Our target was galactosyldiacylglycerol synthase from Gammaproteobacteria, or possibly one domain of it: MIRLSNKDTGADIGEISEEELQILVAALEEEDSKDQNYFIDHATVDMIEIDHLNAGSLITVLRAAIGSSDGVEIQYVRTA

Our starting design was a minibinder of 69 residues: QRERERERDERRFYRFYRNSERILRKIRELLQQLEGEDGRRARWLRARLMRLWRSIRRELERRLRRFLQ

The two are predicted to dock like this:
């Protein structure tokens, strides 16, 4: 499993599967960071939803993390 | 240092801008693929893509205005 957290606050976001992580990484293409961090906003989540109708759990987790903000910087780590 | 914070803010805006431009391009391509299709799924997808397009453009314009002030 993959654990997501807010890089700026350290707040826990939730856990996602390896498959869901690959969906997220593919949507965020052009990452230059080796810190495993991604900026996610509602537009990105909406595009993922359109591309991957079976990713509802991922979408729910990400929308909750963003809330009413402009977006969040997400960090992930494998928990085995 | 304030200089490191400014560079970080600029990189975050650049990431947002590049992601937004890429998504807008993808929306344009998908809308072109749906051109001429009039099924229920095509109408639904077109509507959602147009909503996303407008949302992204509004946010881009909002952020650009803040930078120019």
């Amino acid at each position: 499993m993959i654990r997501l957290s807010n890089k700026d606050t350290g707040a826990d976001i939730g856990e996602i599967s390896e498959e869901e992580l690959q969906i997220l990484v593919a949507a965020l293409e052009e990452e230059d960071s080796k810190d495993q961090n991604y900026f996610i906003d509602h537009a990105t989540v909406d595009m993922i939803e359109i591309d991957h109708l079976n990713a509802g759990s991922l979408i729910t987790v990400l929308r909750a993390a963003i809330g009413s903000s402009d977006g969040v910087e997400i960090q992930y780590v494998r928990t085995a | 240092q304030r200089e490191r914070e400014r560079e970080r803010d600029e990189r975050r805006f650049y990431r947002f801008y590049r992601n937004s431009e890429r998504i807008l391009r993808k929306i344009r391509e998908l809308l072109q693929q749906l051109e001429g299709e009039d099924g229920r799924r095509a109408r639904w997808l077109r509507a959602r893509l147009m909503r996303l397009w407008r949302s992204i453009r509004r946010e881009l314009e909002r952020r650009l205005r803040r930078f120019l002030q």

The site offered a hydrophobic patch, the target's Phe39, Ala43, Met47 and Ile50, bordered by acids such as Glu29, Asp51, Asp70 and Glu73. The binder laid two arginine-rich helices across it. Every structure and binding effect here was inferred by computation rather than observed. A script made each mutant from the best design so far, which I'll call the reference, and mutations always refer to the binder.

The model's output for p.Arg22Phe with p.Arg48Glu was impaired binding. On the binder's first helix, Arg22 had paired with target Glu29 and hydrogen-bonded to the target's Ala27 backbone. On the second, Arg48 had paired with target Glu49. The mutant could not be placed reliably, perhaps because neither replacement could supply a positive charge to those acids.

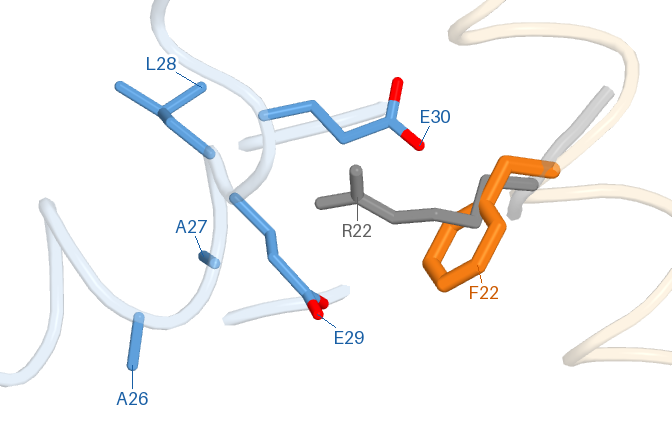
Here is p.Arg22Phe, overlaid on the reference pose near target Ala27 and Glu29, with the old side chain gray, the new one orange and target residues blue. The close-ups each come from a single predicted structure, whose polar contacts are dashed; the discussion ignores those that don't recur across predictions.

Next came p.Phe16His, p.Arg40Gly and p.Met50Arg, flagged in the prediction as probably far tighter than the reference. Binder Phe16, on the first helix, had simply leaned against target Phe39. Histidine kept that contact and added hydrogen bonds to the target's Asp41 and Asp70 backbone, while binder Asn19 gained one to the Phe39 backbone. Binder positions 40 and 50 made no lasting contact, so the polar ring seemed the likeliest contributor, although it was not tested alone. All three mutations were carried forward.

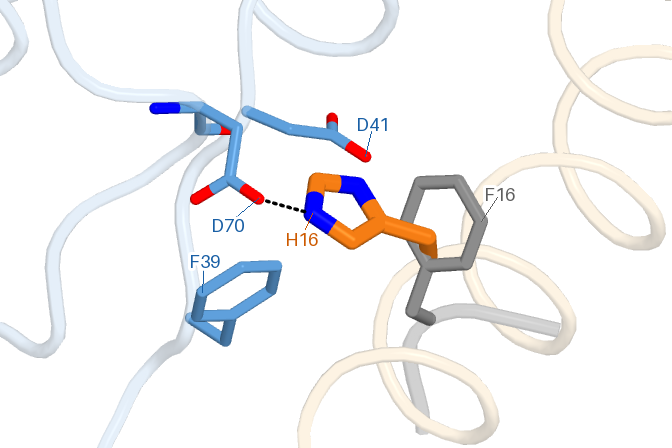
This is p.Phe16His among target Phe39, Asp41 and Asp70.

The binder bearing p.Ile23Leu and p.Ser55Arg was predicted to engage the target far less tightly than the reference. On the first helix, Leu23 touched target Ala43, Thr44 and Met47, as isoleucine had, and on the second, Arg55 gained a salt bridge to target Asp46. Binder Asn19 lost its bond to the target backbone, but the contacts did not readily explain so large a drop.

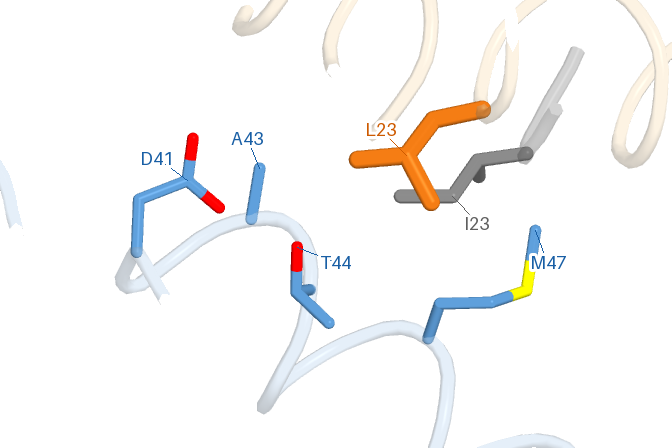
Here p.Ile23Leu appears beside target Ala43, Thr44 and Met47.

For p.Arg15Gln, p.Arg18Lys and p.Leu52Ala, the model returned greatly impaired binding, with no dependable placement. Binder Arg15 had contacted target Phe39 and Glu73, Arg18 had grazed target Glu30, and Leu52, on the second helix, had covered target Asp46, Met47 and Ile50. Shrinking that leucine may have hollowed out the hydrophobic interface.

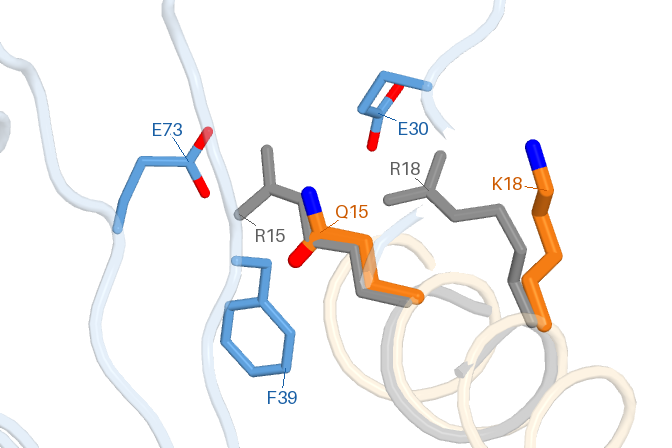
The overlay on the reference pose shows p.Arg15Gln and p.Arg18Lys near target Glu30, Phe39 and Glu73.

The prediction flagged p.Gln1Ser with p.Arg15Ala as probably tighter than the reference. Binder residue 1, in the terminal loop, had no stable partner before or after. On the first helix, Ala15 still rested on target Phe39 but gave up the salt bridge to target Glu73. That bridge was apparently dispensable, and a methyl group enough to meet the ring. This mutant became the reference.

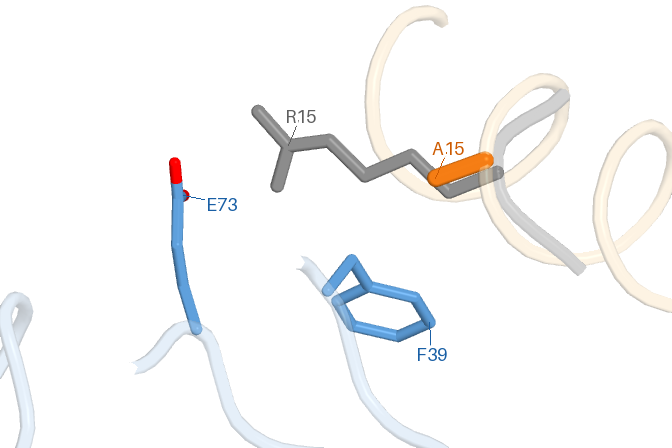
This is p.Arg15Ala with target Phe39 and Glu73.

With p.Arg22Phe and p.Ile23Ser, the binder was expected to hold far less tightly, and its position was uncertain. Binder Arg22 had lain along target Ala27, Leu28 and Glu29, and Ile23 against target Ala43, Thr44 and Met47. Phenylalanine could not replace arginine's hydrogen bond, and a small, polar serine probably suited the largely nonpolar patch poorly.

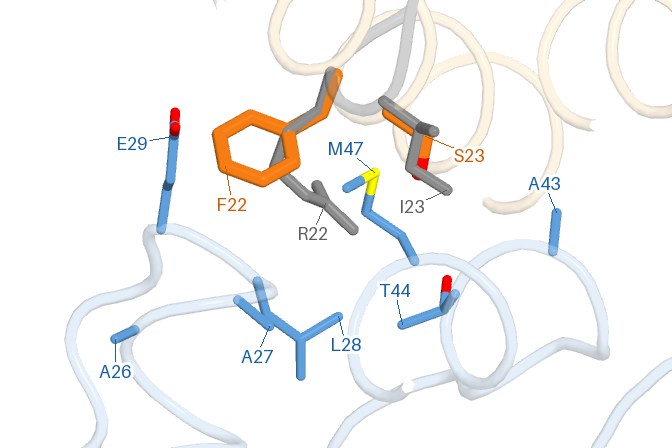
Here p.Arg22Phe and p.Ile23Ser are superimposed on the reference pose, by target Ala27, Glu29, Ala43 and Met47.

The model's verdict on p.His16Val with p.Arg48Tyr was sharply impaired binding. Binder Val16 still touched target Phe39 and Asp41, but lost the hydrogen bond to Asp41 and the contact with target Asp70. Binder Tyr48 traded a salt bridge to target Glu49 for a hydrogen bond and left target Ile50. The binder shifted, plausibly because both helices had weaker polar anchors.

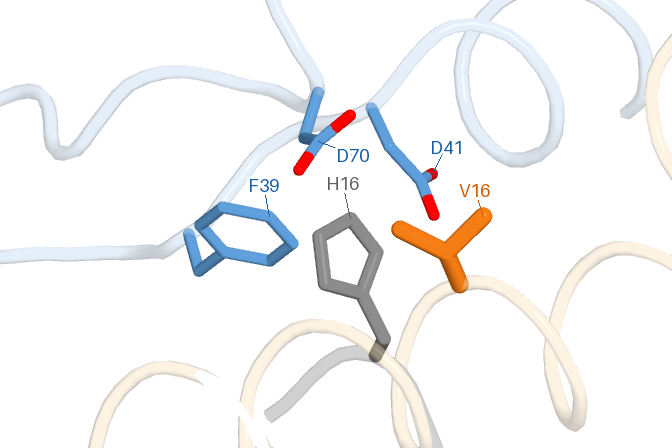
This view shows p.His16Val against target Phe39, Asp41 and Asp70.

Then came p.Arg12Ile, p.Gly39Ser and p.Arg63Asp, computed as probably much looser than the reference. The binder's Arg12 and Arg63, one on each helix, had both formed salt bridges with target Asp70, and Arg12 had also bonded to the target's Gly71 backbone. Ile12 kept only the contact with target Phe39, Asp63 held nothing, and the binder moved. Its loop residue 39 stayed out of the interface. I took this to suggest that target Asp70 favored positive partners.

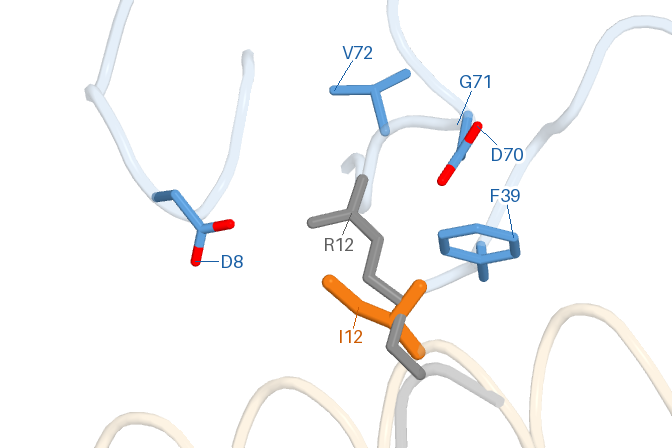
Here is p.Arg12Ile near target Phe39, Asp70 and Gly71.

The mutant carrying p.Leu52Phe and p.Ile56Leu was modelled as binding far less tightly, and no convincing arrangement emerged. On the second helix, Leu52 had fitted against target Asp46, Met47 and Ile50, and Ile56 against target Ala43. Both replacements were hydrophobic, so size and branching probably mattered here too.

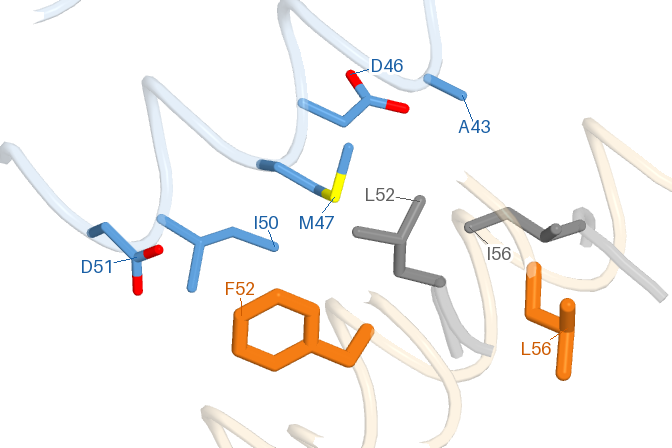
These are p.Leu52Phe and p.Ile56Leu with target Ala43, Asp46, Met47 and Ile50.

For p.Arg12His with p.Ala15Trp, the model reported severely impaired binding and could not settle on a pose. Both binder positions had touched target Phe39. Histidine, shorter and mostly neutral, was unlikely to reproduce arginine's bridge to target Asp70, and tryptophan may have crowded the Phe39 ring.

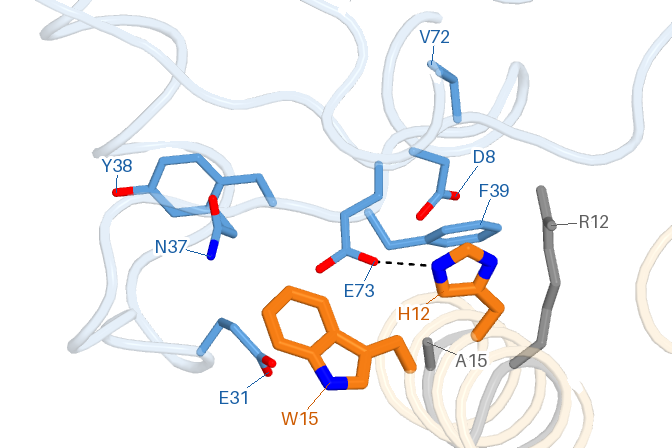
Here p.Arg12His and p.Ala15Trp appear with target Asp8, Phe39 and Glu73.

The calculation flagged p.His16Phe with p.Arg25Glu as probably far looser. The binder adopted a different pose, with Phe16 on target Ala43 and Met47, away from histidine's partners, target Phe39, Asp41 and Asp70. Binder Arg25 had only brushed target Glu29, and Glu25 made no persistent contact. Losing histidine's hydrogen bond was a plausible cause, though repulsion between the glutamates could have contributed.

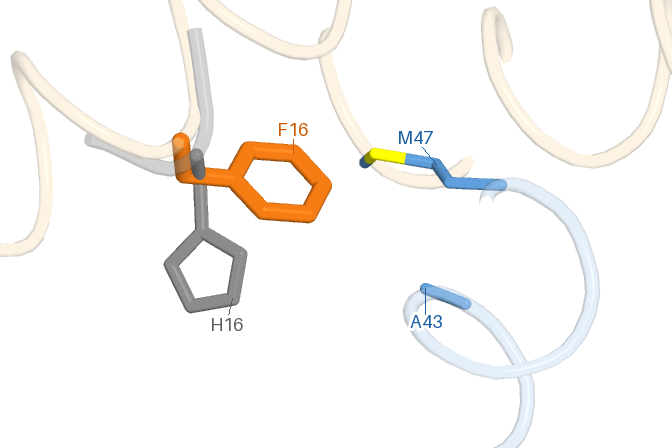
This is p.His16Phe by target Ala43 and Met47, with the old binder laid onto the new pose.

The binder bearing p.Arg12Lys and p.Ile23Val was predicted to grip far less tightly. Its Lys12 kept the charge but only skimmed target Asp8 and Phe39, losing the bonds to target Asp70 and Gly71. Its Val23 retained only target Met47. Arginine's reach and forked hydrogen-bonding group may have mattered beyond charge alone.

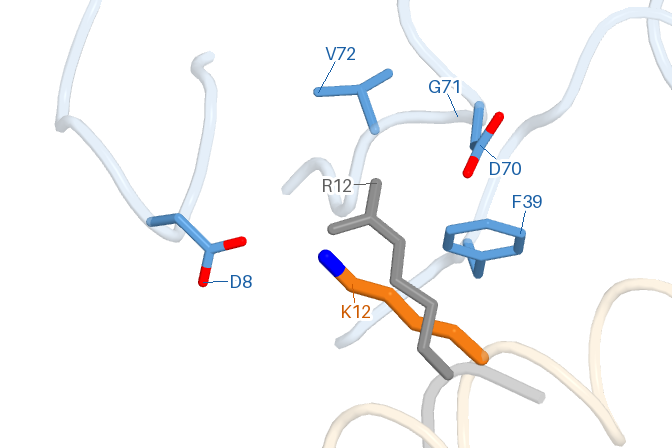
Here is p.Arg12Lys among target Asp8, Phe39, Asp70 and Gly71.

The model's output for p.Arg22Ile with p.Ile23Val was improved binding. Binder Ile22 stayed against target Glu29 but let go of target Ala27 and Leu28, while Val23 touched target Ala43 and Met47 without Thr44. Binder Lys26 lost its bridge to target Asp51, yet Arg18 gained hydrogen bonds to the target backbone at Leu28 and Glu29. Perhaps the shorter residue 22 gave Arg18 access to that stretch. Valine's presence here also pointed toward lysine as the previous mutant's problem. Both mutations entered the reference.

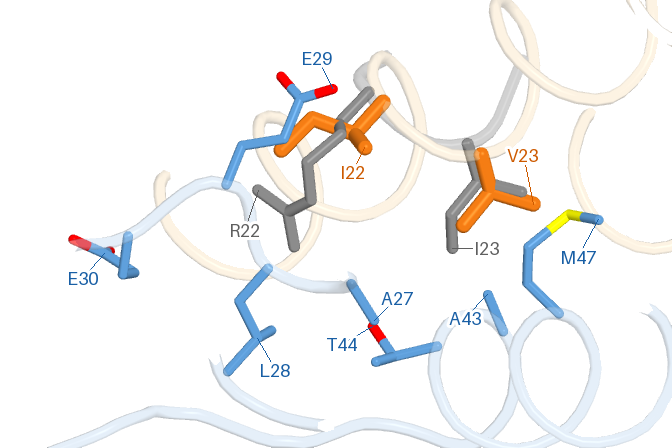
These are p.Arg22Ile and p.Ile23Val beside target Leu28, Glu29, Ala43 and Met47.

Next were p.Ile22Arg, p.Lys26Phe and p.Arg66Lys, flagged by the model as probably much looser, with no trustworthy pose. On the first helix, Ile22 had touched target Glu29, while Lys26 had lain along target Met47 and bonded to the target's Ala27 backbone. Phenylalanine could imitate lysine's greasy stem but not its polar tip. Binder Arg66, on the second helix, had lacked a regular partner.

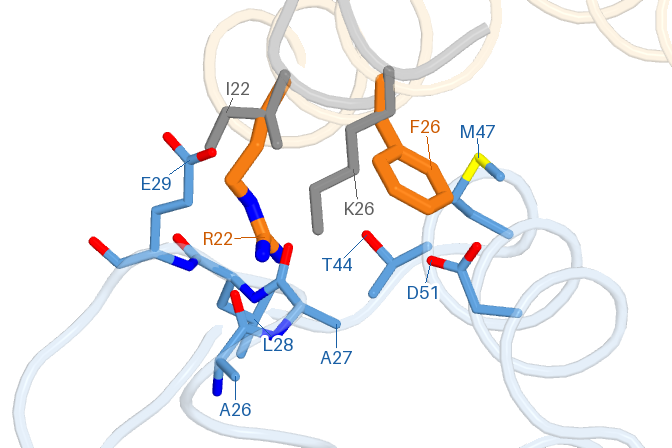
Overlaid on the reference pose are p.Lys26Phe and p.Ile22Arg, near target Ala27, Glu29 and Met47.

With just p.Ile22Arg and p.Lys26Phe, the binder was expected to engage far less tightly than the reference, and again could not be placed with confidence. The mutation at 66 was therefore unnecessary for the drop. Changing the pair facing target Ala27, Glu29 and Met47 was enough.

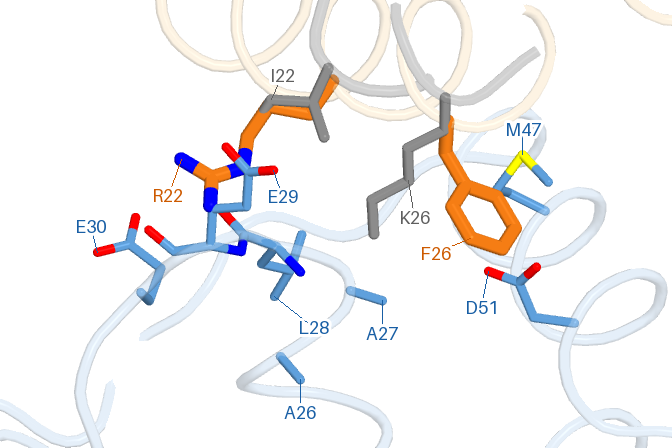
Here p.Ile22Arg and p.Lys26Phe are set on the reference pose, beside target Ala27, Glu29, Met47 and Asp51.

For p.Ile22Arg with p.Arg28Glu, the model gave strongly impaired binding. Binder Arg22 regained its bond to the target's Ala27 backbone, but the pose shifted, and Arg18 lost its backbone bonds and its salt bridge to target Glu30. Arg22 had served in earlier references, so it may have been competing with Arg18 for this stretch. Binder residue 28 made no sustained contact, though a new negative charge might have been unwelcome near this acidic site.

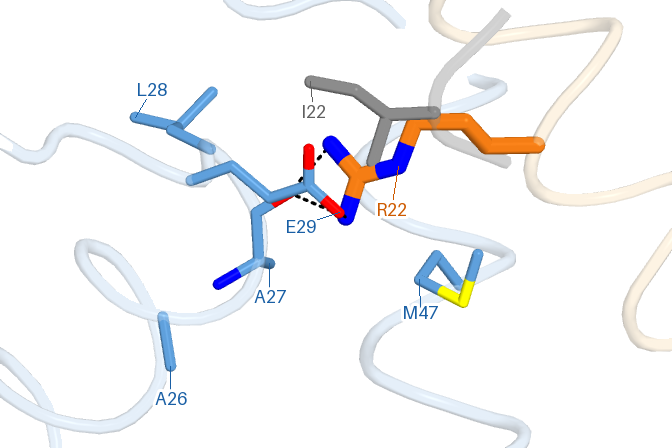
This is p.Ile22Arg alongside target Ala27, Leu28 and Glu29.

The prediction marked p.Ile22Arg, p.Lys26Phe and p.Leu49Ala as probably far looser, leaving the complex unresolved. Binder Leu49, on the second helix, had rested on target Ile50, which alanine would struggle to reach. The other two mutations had already fared badly together, so its own cost could not be separated.

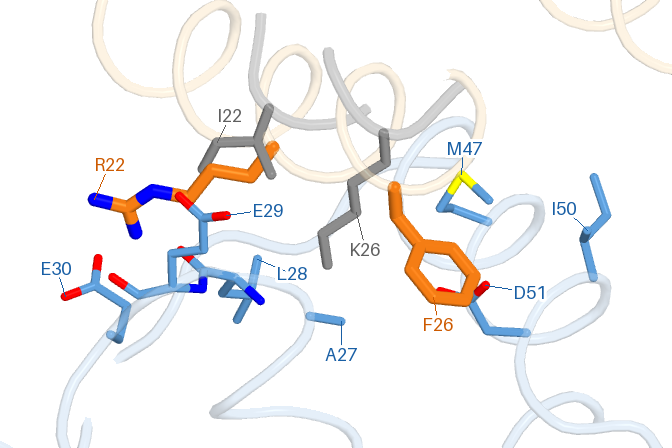
The overlay places p.Lys26Phe and p.Ile22Arg on the reference pose, near target Glu29, Met47 and Ile50.

The binder bearing p.Ile22Arg, p.Val23Ala and p.Arg41Leu was computed to bind far less tightly, without a credible pose. Its Arg41, on the second helix, had made no regular target contact. Alanine at 23 probably covered target Ala43 and Met47 less well than valine, and Arg22 may again have disturbed binder Arg18.

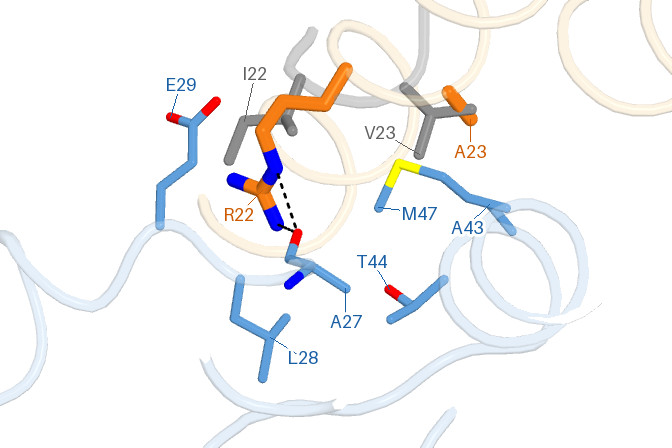
Here p.Ile22Arg and p.Val23Ala are laid onto the reference pose, by target Glu29, Ala43 and Met47.

That left the best design overall, carrying p.Gln1Ser, p.Arg15Ala, p.Phe16His, p.Arg22Ile, p.Ile23Val, p.Arg40Gly and p.Met50Arg: SRERERERDERRFYAHYRNSEIVLRKIRELLQQLEGEDGGRARWLRARLRRLWRSIRRELERRLRRFLQ

It was predicted to bind far better than the starting design, through a confidently modelled interface.

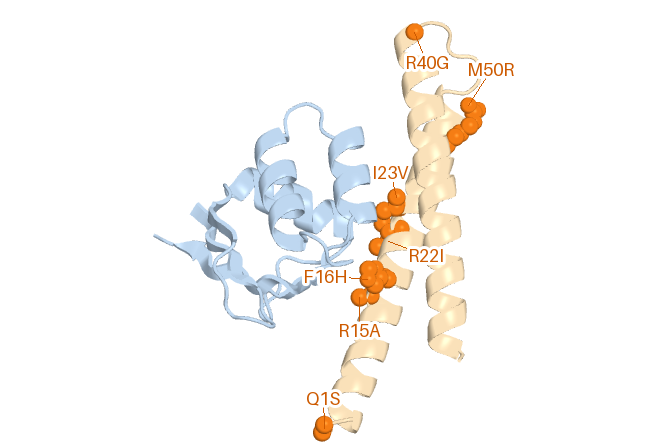
The whole complex shows the target in pale blue, the binder in pale orange and side chains that differ from the start as orange spheres.

So what did this target want from a binder? Mutations always came in groups, so these preferences remain inferences. Around target Phe39, the predictions favored packing combined with hydrogen bonds: histidine at binder position 16 and asparagine at 19 for target Asp41, a small alanine at 15, and arginines at 12 and 63 for target Asp70. Along target Ala27 to Glu30, they favored isoleucine at binder position 22, with Arg18 and Lys26 donating hydrogen bonds to the target backbone. Over target Ala43, Asp46, Met47 and Ile50, they favored closely fitted aliphatic side chains, the binder's Val23, Leu49, Leu52 and Ile56.

The predictions went against mutants with aromatic rings at binder positions 15, 22, 26, 48 or 52, very small residues at 23, 49 or 52, acids facing the target's acidic border, or a residue 16 unable to hydrogen-bond. Even mild swaps, such as lysine at 12 or leucine at 23, appeared in mutants predicted to bind far more weakly.